# Fitting an antibody to a bacterial helix-turn-helix protein

A proline on one of the target's helices sits among aromatic side chains of the starting antibody, within a site that also offers serines, threonines and positively charged residues. The target is a bacterial HTH cro/C1-type domain-containing protein, and the binder is an antibody Fv. All structures and binding outcomes here come from computation, and none has been measured.

Target sequence: MGFTYSKLWKKLIDEGMSKTDLREKIKISPSTLAKMSKNQYVSMEILEKICIEFNCDISEILEFKNNENI

Starting design: VH: QVQLVQSGAEVKKPGSSVKVSCKASGYTFTQYDIHWVRQAPGQGLEWMGEIYLNDGYTDYNQRFKGRVTITADESTSTAYMELSSLRSEDTAVYYCARVDAGETYALDIWGQGTLVTVSS VL: DIVMTQTPLSLSVTPGQPASISCRSSQSLLSFEGDTVLHWYLQKPGQSPQLLIYEVSNRFSGVPDRFSGSGSGTDFTLKISRVEAEDVGVYYCMQEADYPFTFGQGTKLEIK

Predicted structure:
Amino acid sequence: MGFTYSKLWKKLIDEGMSKTDLREKIKISPSTLAKMSKNQYVSMEILEKICIEFNCDISEILEFKNNENI
Amino acid sequence: QVQLVQSGAEVKKPGSSVKVSCKASGYTFTQYDIHWVRQAPGQGLEWMGEIYLNDGYTDYNQRFKGRVTITADESTSTAYMELSSLRSEDTAVYYCARVDAGETYALDIWGQGTLVTVSS
Amino acid sequence: DIVMTQTPLSLSVTPGQPASISCRSSQSLLSFEGDTVLHWYLQKPGQSPQLLIYEVSNRFSGVPDRFSGSGSGTDFTLKISRVEAEDVGVYYCMQEADYPFTFGQGTKLEIK
Repeated sequence: MGFTYSKLWKKLIDEGMSKTDLREKIKISPSTLAKMSKNQYVSMEILEKICIEFNCDISEILEFKNNENI
Repeated sequence: QVQLVQSGAEVKKPGSSVKVSCKASGYTFTQYDIHWVRQAPGQGLEWMGEIYLNDGYTDYNQRFKGRVTITADESTSTAYMELSSLRSEDTAVYYCARVDAGETYALDIWGQGTLVTVSS
Repeated sequence: DIVMTQTPLSLSVTPGQPASISCRSSQSLLSFEGDTVLHWYLQKPGQSPQLLIYEVSNRFSGVPDRFSGSGSGTDFTLKISRVEAEDVGVYYCMQEADYPFTFGQGTKLEIK
């Protein structure tokens, strides 16, 4: 798996927010939150919604990591 | 065999706490979420909260906020639910159940239930 | 909280006859992503609940095809085309569209 939302989780911690606070702020479903917690794919619409709410760039949310190093 | 095995029945006095365990076997513990659901005698089902086993995130039904704590121990593949400040209304069967967040997003495997009786 | 209302609360059915259980939510269960997270469970006498139908209409593994689910928005139905003795118990709908997750009151199915 190459994409991770670890930057988002760090951003929430730095701003004193929980995953619950994120869910309520951007009105995503519990299943979407669970997918993001497990670095699974979500729609671009969800990512846009996060960027709008936090007034940030996608680079602060999503990161590609080469965890296979091959 | 995929299963969740819970700790045995408990009798508690009002004001005390109970901690119910839920041991998983037959699957990779951290790939699923664990939810806790209770059922008072003769009543329906009530969702209490959840824990993501991959990262420890928890969410609780606000009805229980401040009284319920859900934890897990990856090394023993065991989840726990602790309910504090017990009252007679907390007498119920407490279930753990797992959720496959990637497929069904439903409670596909349930523990056998743990009866907690709160009486003076 | 999203309130889930089941009707009827009790059902008595002759074996081989159909049964239908309604579940209505106080608000739409359709998510922004287009998912409808409504599940059906059966609790047989003396047992833990077991999953029957997930996401409105998908039968869980091992569930007989006489069980079917349908619906959208706020109105959902579980149907049993031919009731068998092993189908006795209490049926619950559950929503996972918003926290806290909630169940219907249950529908007790009995054999006449």

Residues are numbered sequentially along each chain, not by an antibody numbering scheme. Each round is compared with the reference, the best design so far, and its replacements carry forward only if it becomes the new reference.

## The heavy-chain H2 loop and the light-chain loops

Round 1. Heavy-chain Y52 rests against target A34 and S37, while heavy-chain Y57 lies along target K19 and L33 and hydrogen-bonds to T20. Light-chain Y99 covers target R23 and P30. What does heavy-chain Y52R + heavy-chain Y57D + light-chain Y99F do?

Result: The variant ranks worse. The model cannot place it reliably, so its new contacts are unknown. Losing the heavy-chain rings may cost packing, but the three replacements cannot be judged separately.

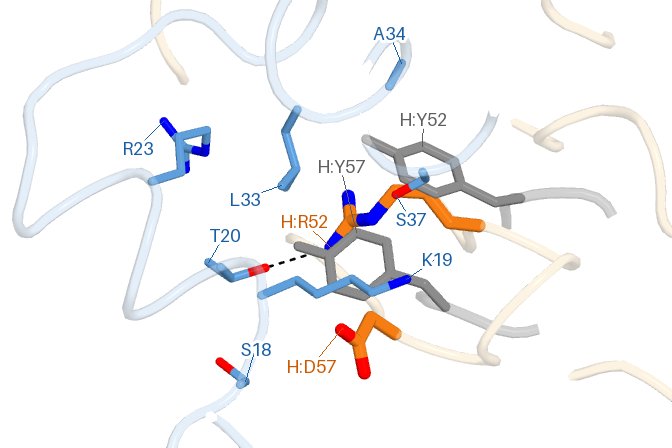
Heavy-chain Y52R + Y57D near target K19, T20, L33, A34 and S37, with old side chains gray, new ones orange and target residues blue. Throughout, dashed lines are the polar contacts of just the one model drawn; a bond that most other predictions lack is treated as absent in the text.

Round 2. Heavy-chain Q31 only grazes target K38. Light-chain E33 hydrogen-bonds to target S29 and T32 and leans on I46. How does heavy-chain Q31K + light-chain E33D fare?

Result: The predicted effect is negative, and no dependable pose emerges. The added lysine might repel target K38, or the shorter acid might miss its partners in this setting.

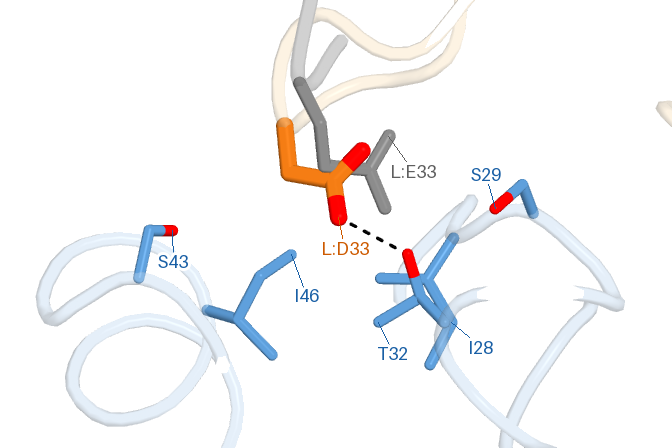
Light-chain E33D beside target S29, T32 and I46.

Round 3. Heavy-chain D55 forms a salt bridge with target K19, heavy-chain D59 hydrogen-bonds to target T20, and light-chain Y99 meets target R23 and P30. What follows from heavy-chain D55R + heavy-chain D59G + light-chain Y99S?

Result: This design is far less likely to bind, by the model, and its placement is uncertain. A positive charge facing target K19, a lost hydrogen bond and a missing ring could all contribute.

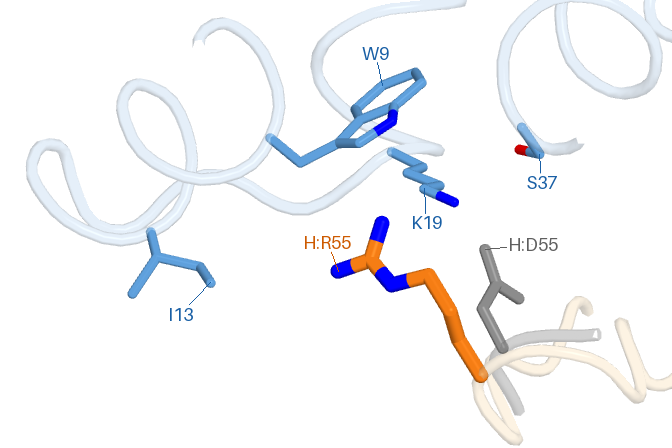
Heavy-chain D55R, laid onto the reference pose, near target W9, I13, K19 and S37.

Round 4. Heavy-chain D55 pairs with target K19, and light-chain A97 just brushes target P30. Does heavy-chain D55N + light-chain A97I help or hurt?

Result: It comes out behind in the prediction, with no trustworthy pose to inspect. Asparagine keeps roughly the shape of aspartate without its charge, so the salt bridge may matter, though isoleucine's bulk is another possible cause.

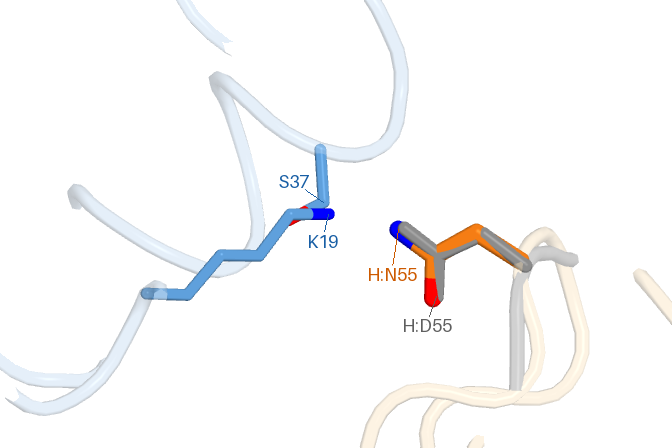
Heavy-chain D55N, superimposed on the reference pose, beside target K19 and S37.

Round 5. Light-chain F32 sits against target E45 and I46, while light-chain V37 has no consistent target partner. What happens with light-chain F32T + V37D?

Result: The pair ranks far better and becomes the reference. Light-chain T32 only skims target K27 and K49, and light-chain D37 gains a hydrogen bond to target S31. Small polar side chains plausibly suit this hydroxyl-rich stretch of the target, although neither replacement can be credited alone.

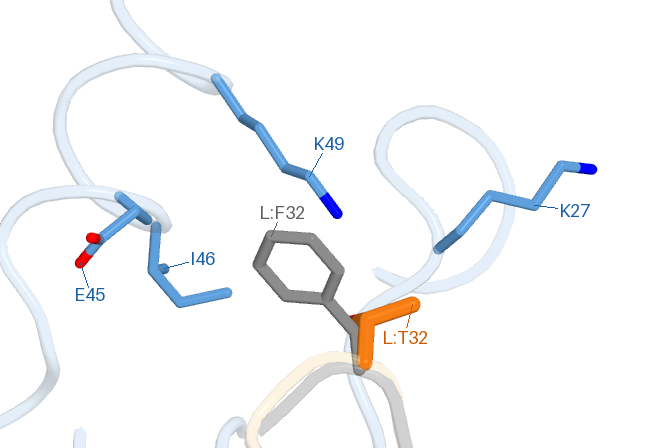
Light-chain F32T with target K27, E45, I46 and K49.

Round 6. Heavy-chain Y57 contacts target K19 and L33 and hydrogen-bonds to T20, whereas light-chain A97 hardly reaches target P30. Where does heavy-chain Y57D + light-chain A97F land?

Result: It falls far behind in the prediction, and the model settles on no clear pose. Aspartate probably cannot supply tyrosine's broad packing surface, even with a lysine nearby. The added phenylalanine may also crowd the light-chain loop.

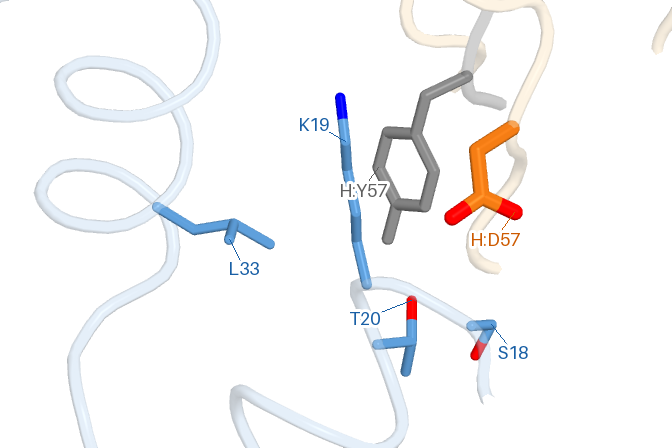
Heavy-chain Y57D with target S18, K19, T20 and L33.

## Around target K38

Round 7. Heavy-chain L53 makes no lasting contact with the target, though its neighbours on both sides do. What is the effect of heavy-chain L53T?

Result: The replacement is expected to enhance affinity, and it joins the reference. The threonine itself has only marginal contact with target K38, but heavy-chain N54 gains a hydrogen bond to that lysine. The benefit may be indirect, with a smaller, more polar residue letting the loop settle.

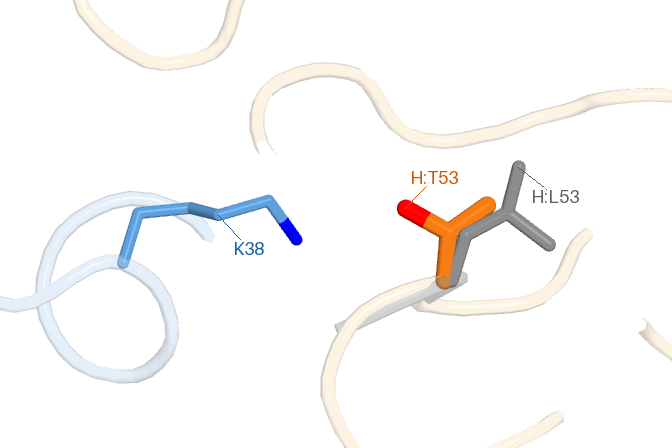
Heavy-chain L53T beside target K38.

Round 8. Heavy-chain D33 forms a salt bridge with target K38, as light-chain D98 does with target R23. How does heavy-chain D33N + light-chain D98S compare?

Result: It ranks about the same, so the reference stays. Heavy-chain N33 hydrogen-bonds to target K38, as do heavy-chain T53 and the backbone of heavy-chain T30. Light-chain S98 merely grazes target P30, and heavy-chain Y57 loses its packing against target L33. The new hydrogen bonds may offset the lost salt bridges.

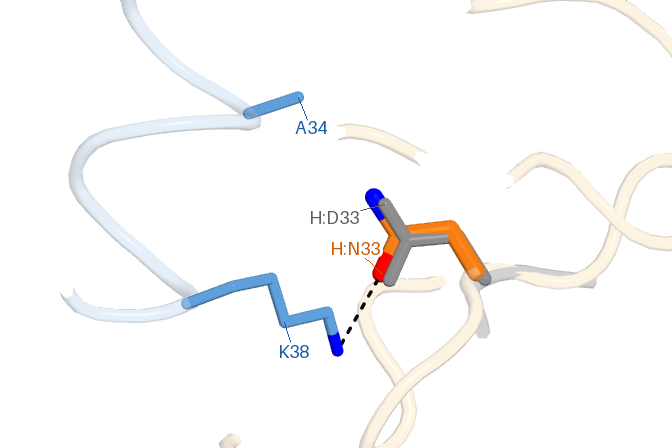
Heavy-chain D33N with target A34 and K38.

Round 9. Heavy-chain Q31 brushes target K38. Heavy-chain Y52 lies against target L33, A34 and S37 and hydrogen-bonds to the A34 backbone. Light-chain E33 touches target I28 and I46 and hydrogen-bonds to S29 and T32. What comes of heavy-chain Q31D + heavy-chain Y52L + light-chain E33D?

Result: The predicted effect is strongly negative. Heavy-chain D31 remains peripheral, and heavy-chain L52 keeps only the packing against target A34. Light-chain D33 holds on to target T32 but otherwise shifts to K35, V42 and the S43 backbone. Further contacts form at target K38 and S31, while others disappear at P30 and K27. Losing the tyrosine is a plausible cause, though it is not isolated here.

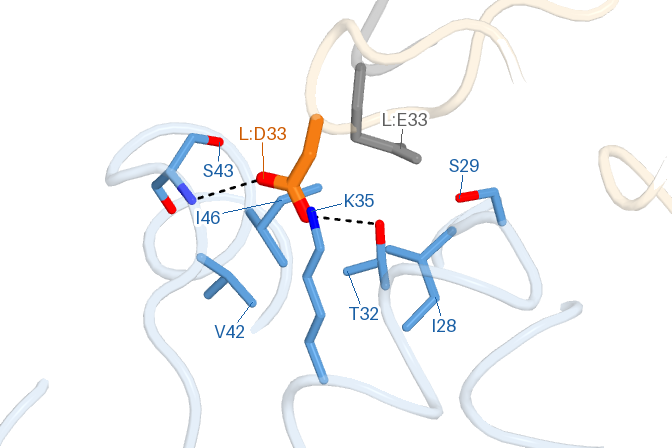
Light-chain E33D among target S29, T32, K35, V42 and S43.

## Along the helix bearing target P30

Round 10. Heavy-chain D55 pairs with target K19, and heavy-chain Y105 rests on target P30 and S31. What does the model make of heavy-chain D55E + Y105M?

Result: The variant ranks far worse. Heavy-chain E55 keeps the salt bridge, packs against target K19 and hydrogen-bonds to S37. Heavy-chain M105 touches target S31 and K35 but leaves P30. The contacts do not readily explain so large a drop, although the missing ring may matter.

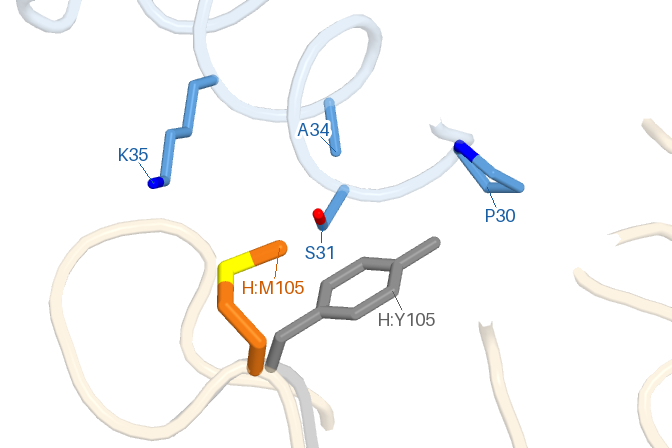
Heavy-chain Y105M with target P30, S31, A34 and K35.

Round 11. With heavy-chain Y105 against target P30 and S31 in the reference, how does heavy-chain Y105T fare by itself?

Result: It is expected to reduce affinity sharply. Threonine reaches only target S31, and light-chain E33 loses a hydrogen bond to target S29. A short, branched side chain seems unable to fill the space the tyrosine occupies.

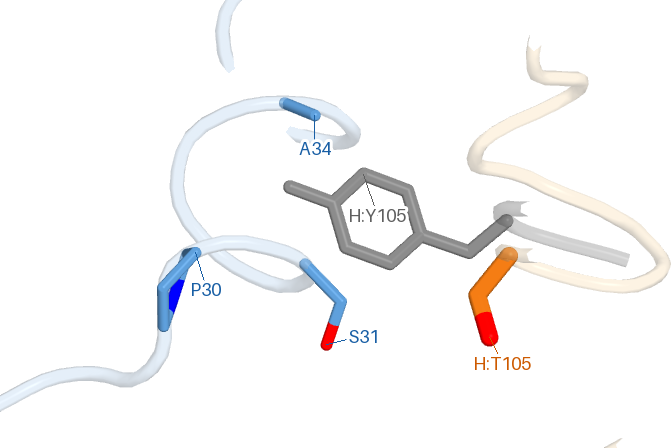
Heavy-chain Y105T beside target P30, S31 and A34.

Round 12. Light-chain F101 also presses against target P30. What does light-chain F101L change?

Result: The design comes out far behind in the prediction. Leucine still touches the proline, but contacts in the L1 loop shift. Light-chain E33 trades hydrogen bonds with target S29 for bonds with S43, light-chain T32 releases the target K27 backbone, and light-chain D35 gains a salt bridge with target K35. Aromatic faces stack well on proline, so the flat ring may set the binder's position in a way leucine cannot.

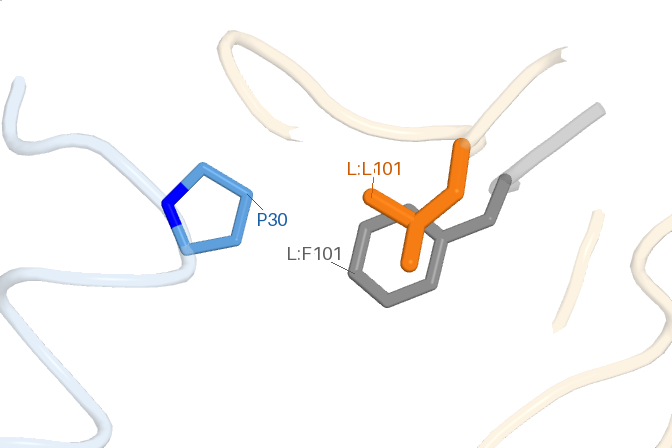
Light-chain F101L beside target P30.

Round 13. Heavy-chain D59 now only skims target T20 and R23, and light-chain E96 scarcely meets target P30. Light-chain E33 hydrogen-bonds to target S29 and T32 and lies against I28 and I46. How does heavy-chain D59Y + light-chain E33D + light-chain E96M do?

Result: It is more likely to bind, by the model, and all three replacements enter the reference. Light-chain D33 forms a salt bridge with target K35, touches V42, and hydrogen-bonds to T32 and the S43 backbone. Heavy-chain Y59 stays marginal, light-chain M96 has no stable target contact, and heavy-chain Y105 slips off target P30.

The new salt bridge may help, but light-chain E33D also appears in rounds 2 and 9, which rank worse. The accompanying replacements evidently matter, and the gain belongs to the combination.

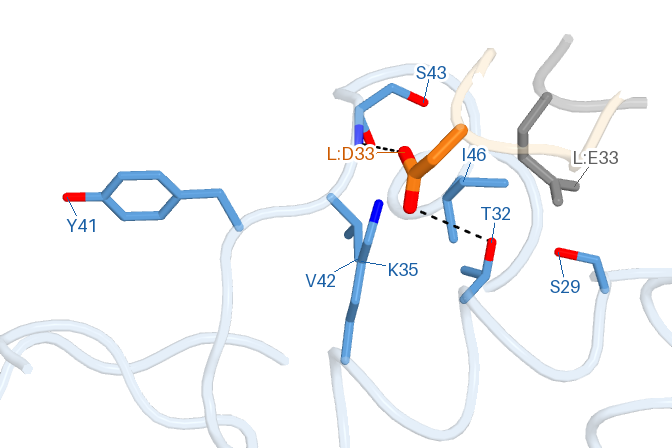
Light-chain E33D with target T32, K35, V42 and S43.

## The heavy-chain H3 loop

Round 14. The methyl group of heavy-chain A101 sits against target A34. What is the outcome of heavy-chain A101K?

Result: The predicted effect is large and negative. The lysine lies against target K38, and heavy-chain N54 loses its hydrogen bond and packing with that residue, although heavy-chain Y105 regains target P30. Crowding and like-charge repulsion are both reasonable explanations.

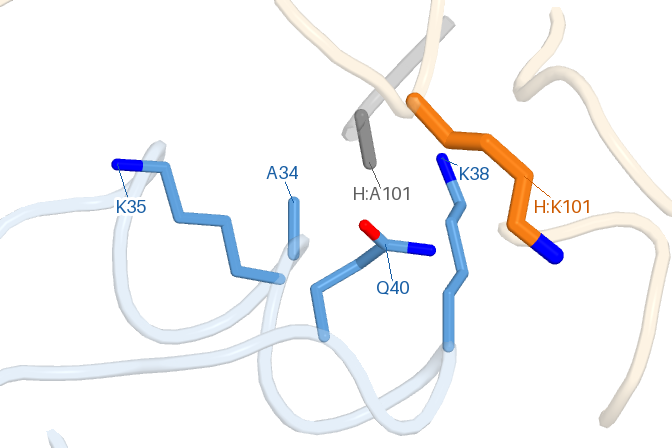
Heavy-chain A101K near target A34, K35, K38 and Q40.

Round 15. Heavy-chain A101 touches target A34, while light-chain A97 lies at the fringe of target S29 and P30. Where does heavy-chain A101Y + light-chain A97I rank?

Result: It ranks far worse. The tyrosine meets target S31 and A34, and the isoleucine remains at the fringe. These contacts show no obvious fault, but either larger side chain could strain the fit of its loop.

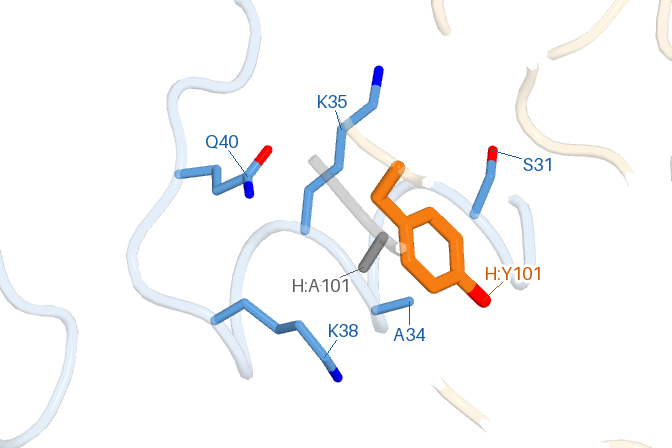
Heavy-chain A101Y near target S31, A34, K35 and K38.

Round 16. Heavy-chain Y105 now rests on target S31. What does heavy-chain Y105D bring?

Result: The variant comes out behind in the prediction. Aspartate makes only glancing contact with target K35, and light-chain D33 exchanges its hydrogen bond to target T32 for one to S43. An acid near a lysine apparently does not make up for the ring's packing.

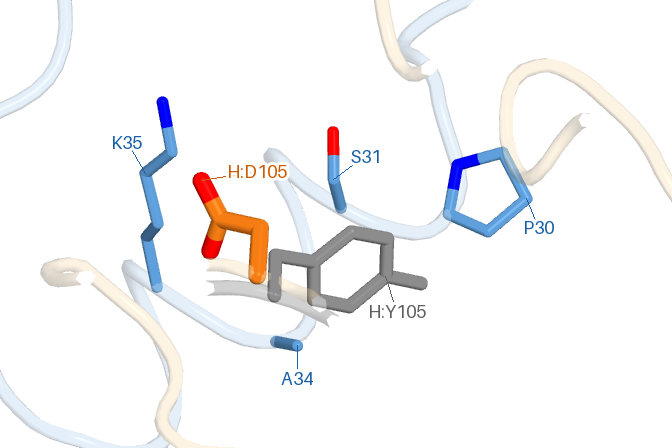
Heavy-chain Y105D with target P30, S31, A34 and K35.

## The whole interface

The best design is the reference set in round 13. It carries heavy-chain L53T + D59Y and light-chain F32T + E33D + V37D + E96M, ranks far better than the start, and has a confidently predicted interface.

Final design: VH: QVQLVQSGAEVKKPGSSVKVSCKASGYTFTQYDIHWVRQAPGQGLEWMGEIYTNDGYTYYNQRFKGRVTITADESTSTAYMELSSLRSEDTAVYYCARVDAGETYALDIWGQGTLVTVSS VL: DIVMTQTPLSLSVTPGQPASISCRSSQSLLSTDGDTDLHWYLQKPGQSPQLLIYEVSNRFSGVPDRFSGSGSGTDFTLKISRVEAEDVGVYYCMQMADYPFTFGQGTKLEIK

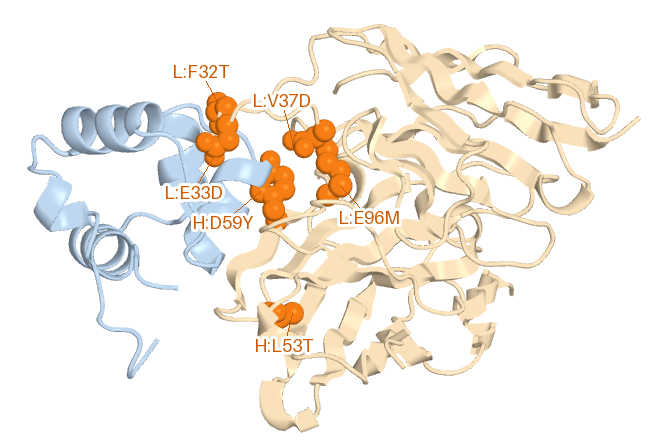
The final complex, with the target pale blue, the binder pale orange and side chains that differ from the start shown as orange spheres.

The predictions favor aromatic rings around target P30 and S31. Single replacements support light-chain F101 and heavy-chain Y105 most directly. Light-chain Y99 on target R23 and P30, and heavy-chain Y52 and Y57 across target K19, T20, L33, A34 and S37, also look worth keeping, though that evidence comes from combined replacements.

Along target S29, S31, T32 and K35, the favored light-chain loop is polar and acidic, with T32, D33, D35 and D37 supplying hydrogen bonds and salt bridges. Near target A34 and K38, the predictions prefer a small heavy-chain A101 and a threonine at heavy-chain position 53, beside the hydrogen-bonding N54. Heavy-chain D55 suits target K19, although it is never varied alone. The salt bridges from heavy-chain D33 to target K38 and from light-chain D98 to target R23 appear more negotiable.

The changes to avoid, by these predictions, are trading the contacting rings at these positions for aliphatic or charged side chains, adding positive charge near the target's lysines, and enlarging heavy-chain A101 or, less certainly, light-chain A97.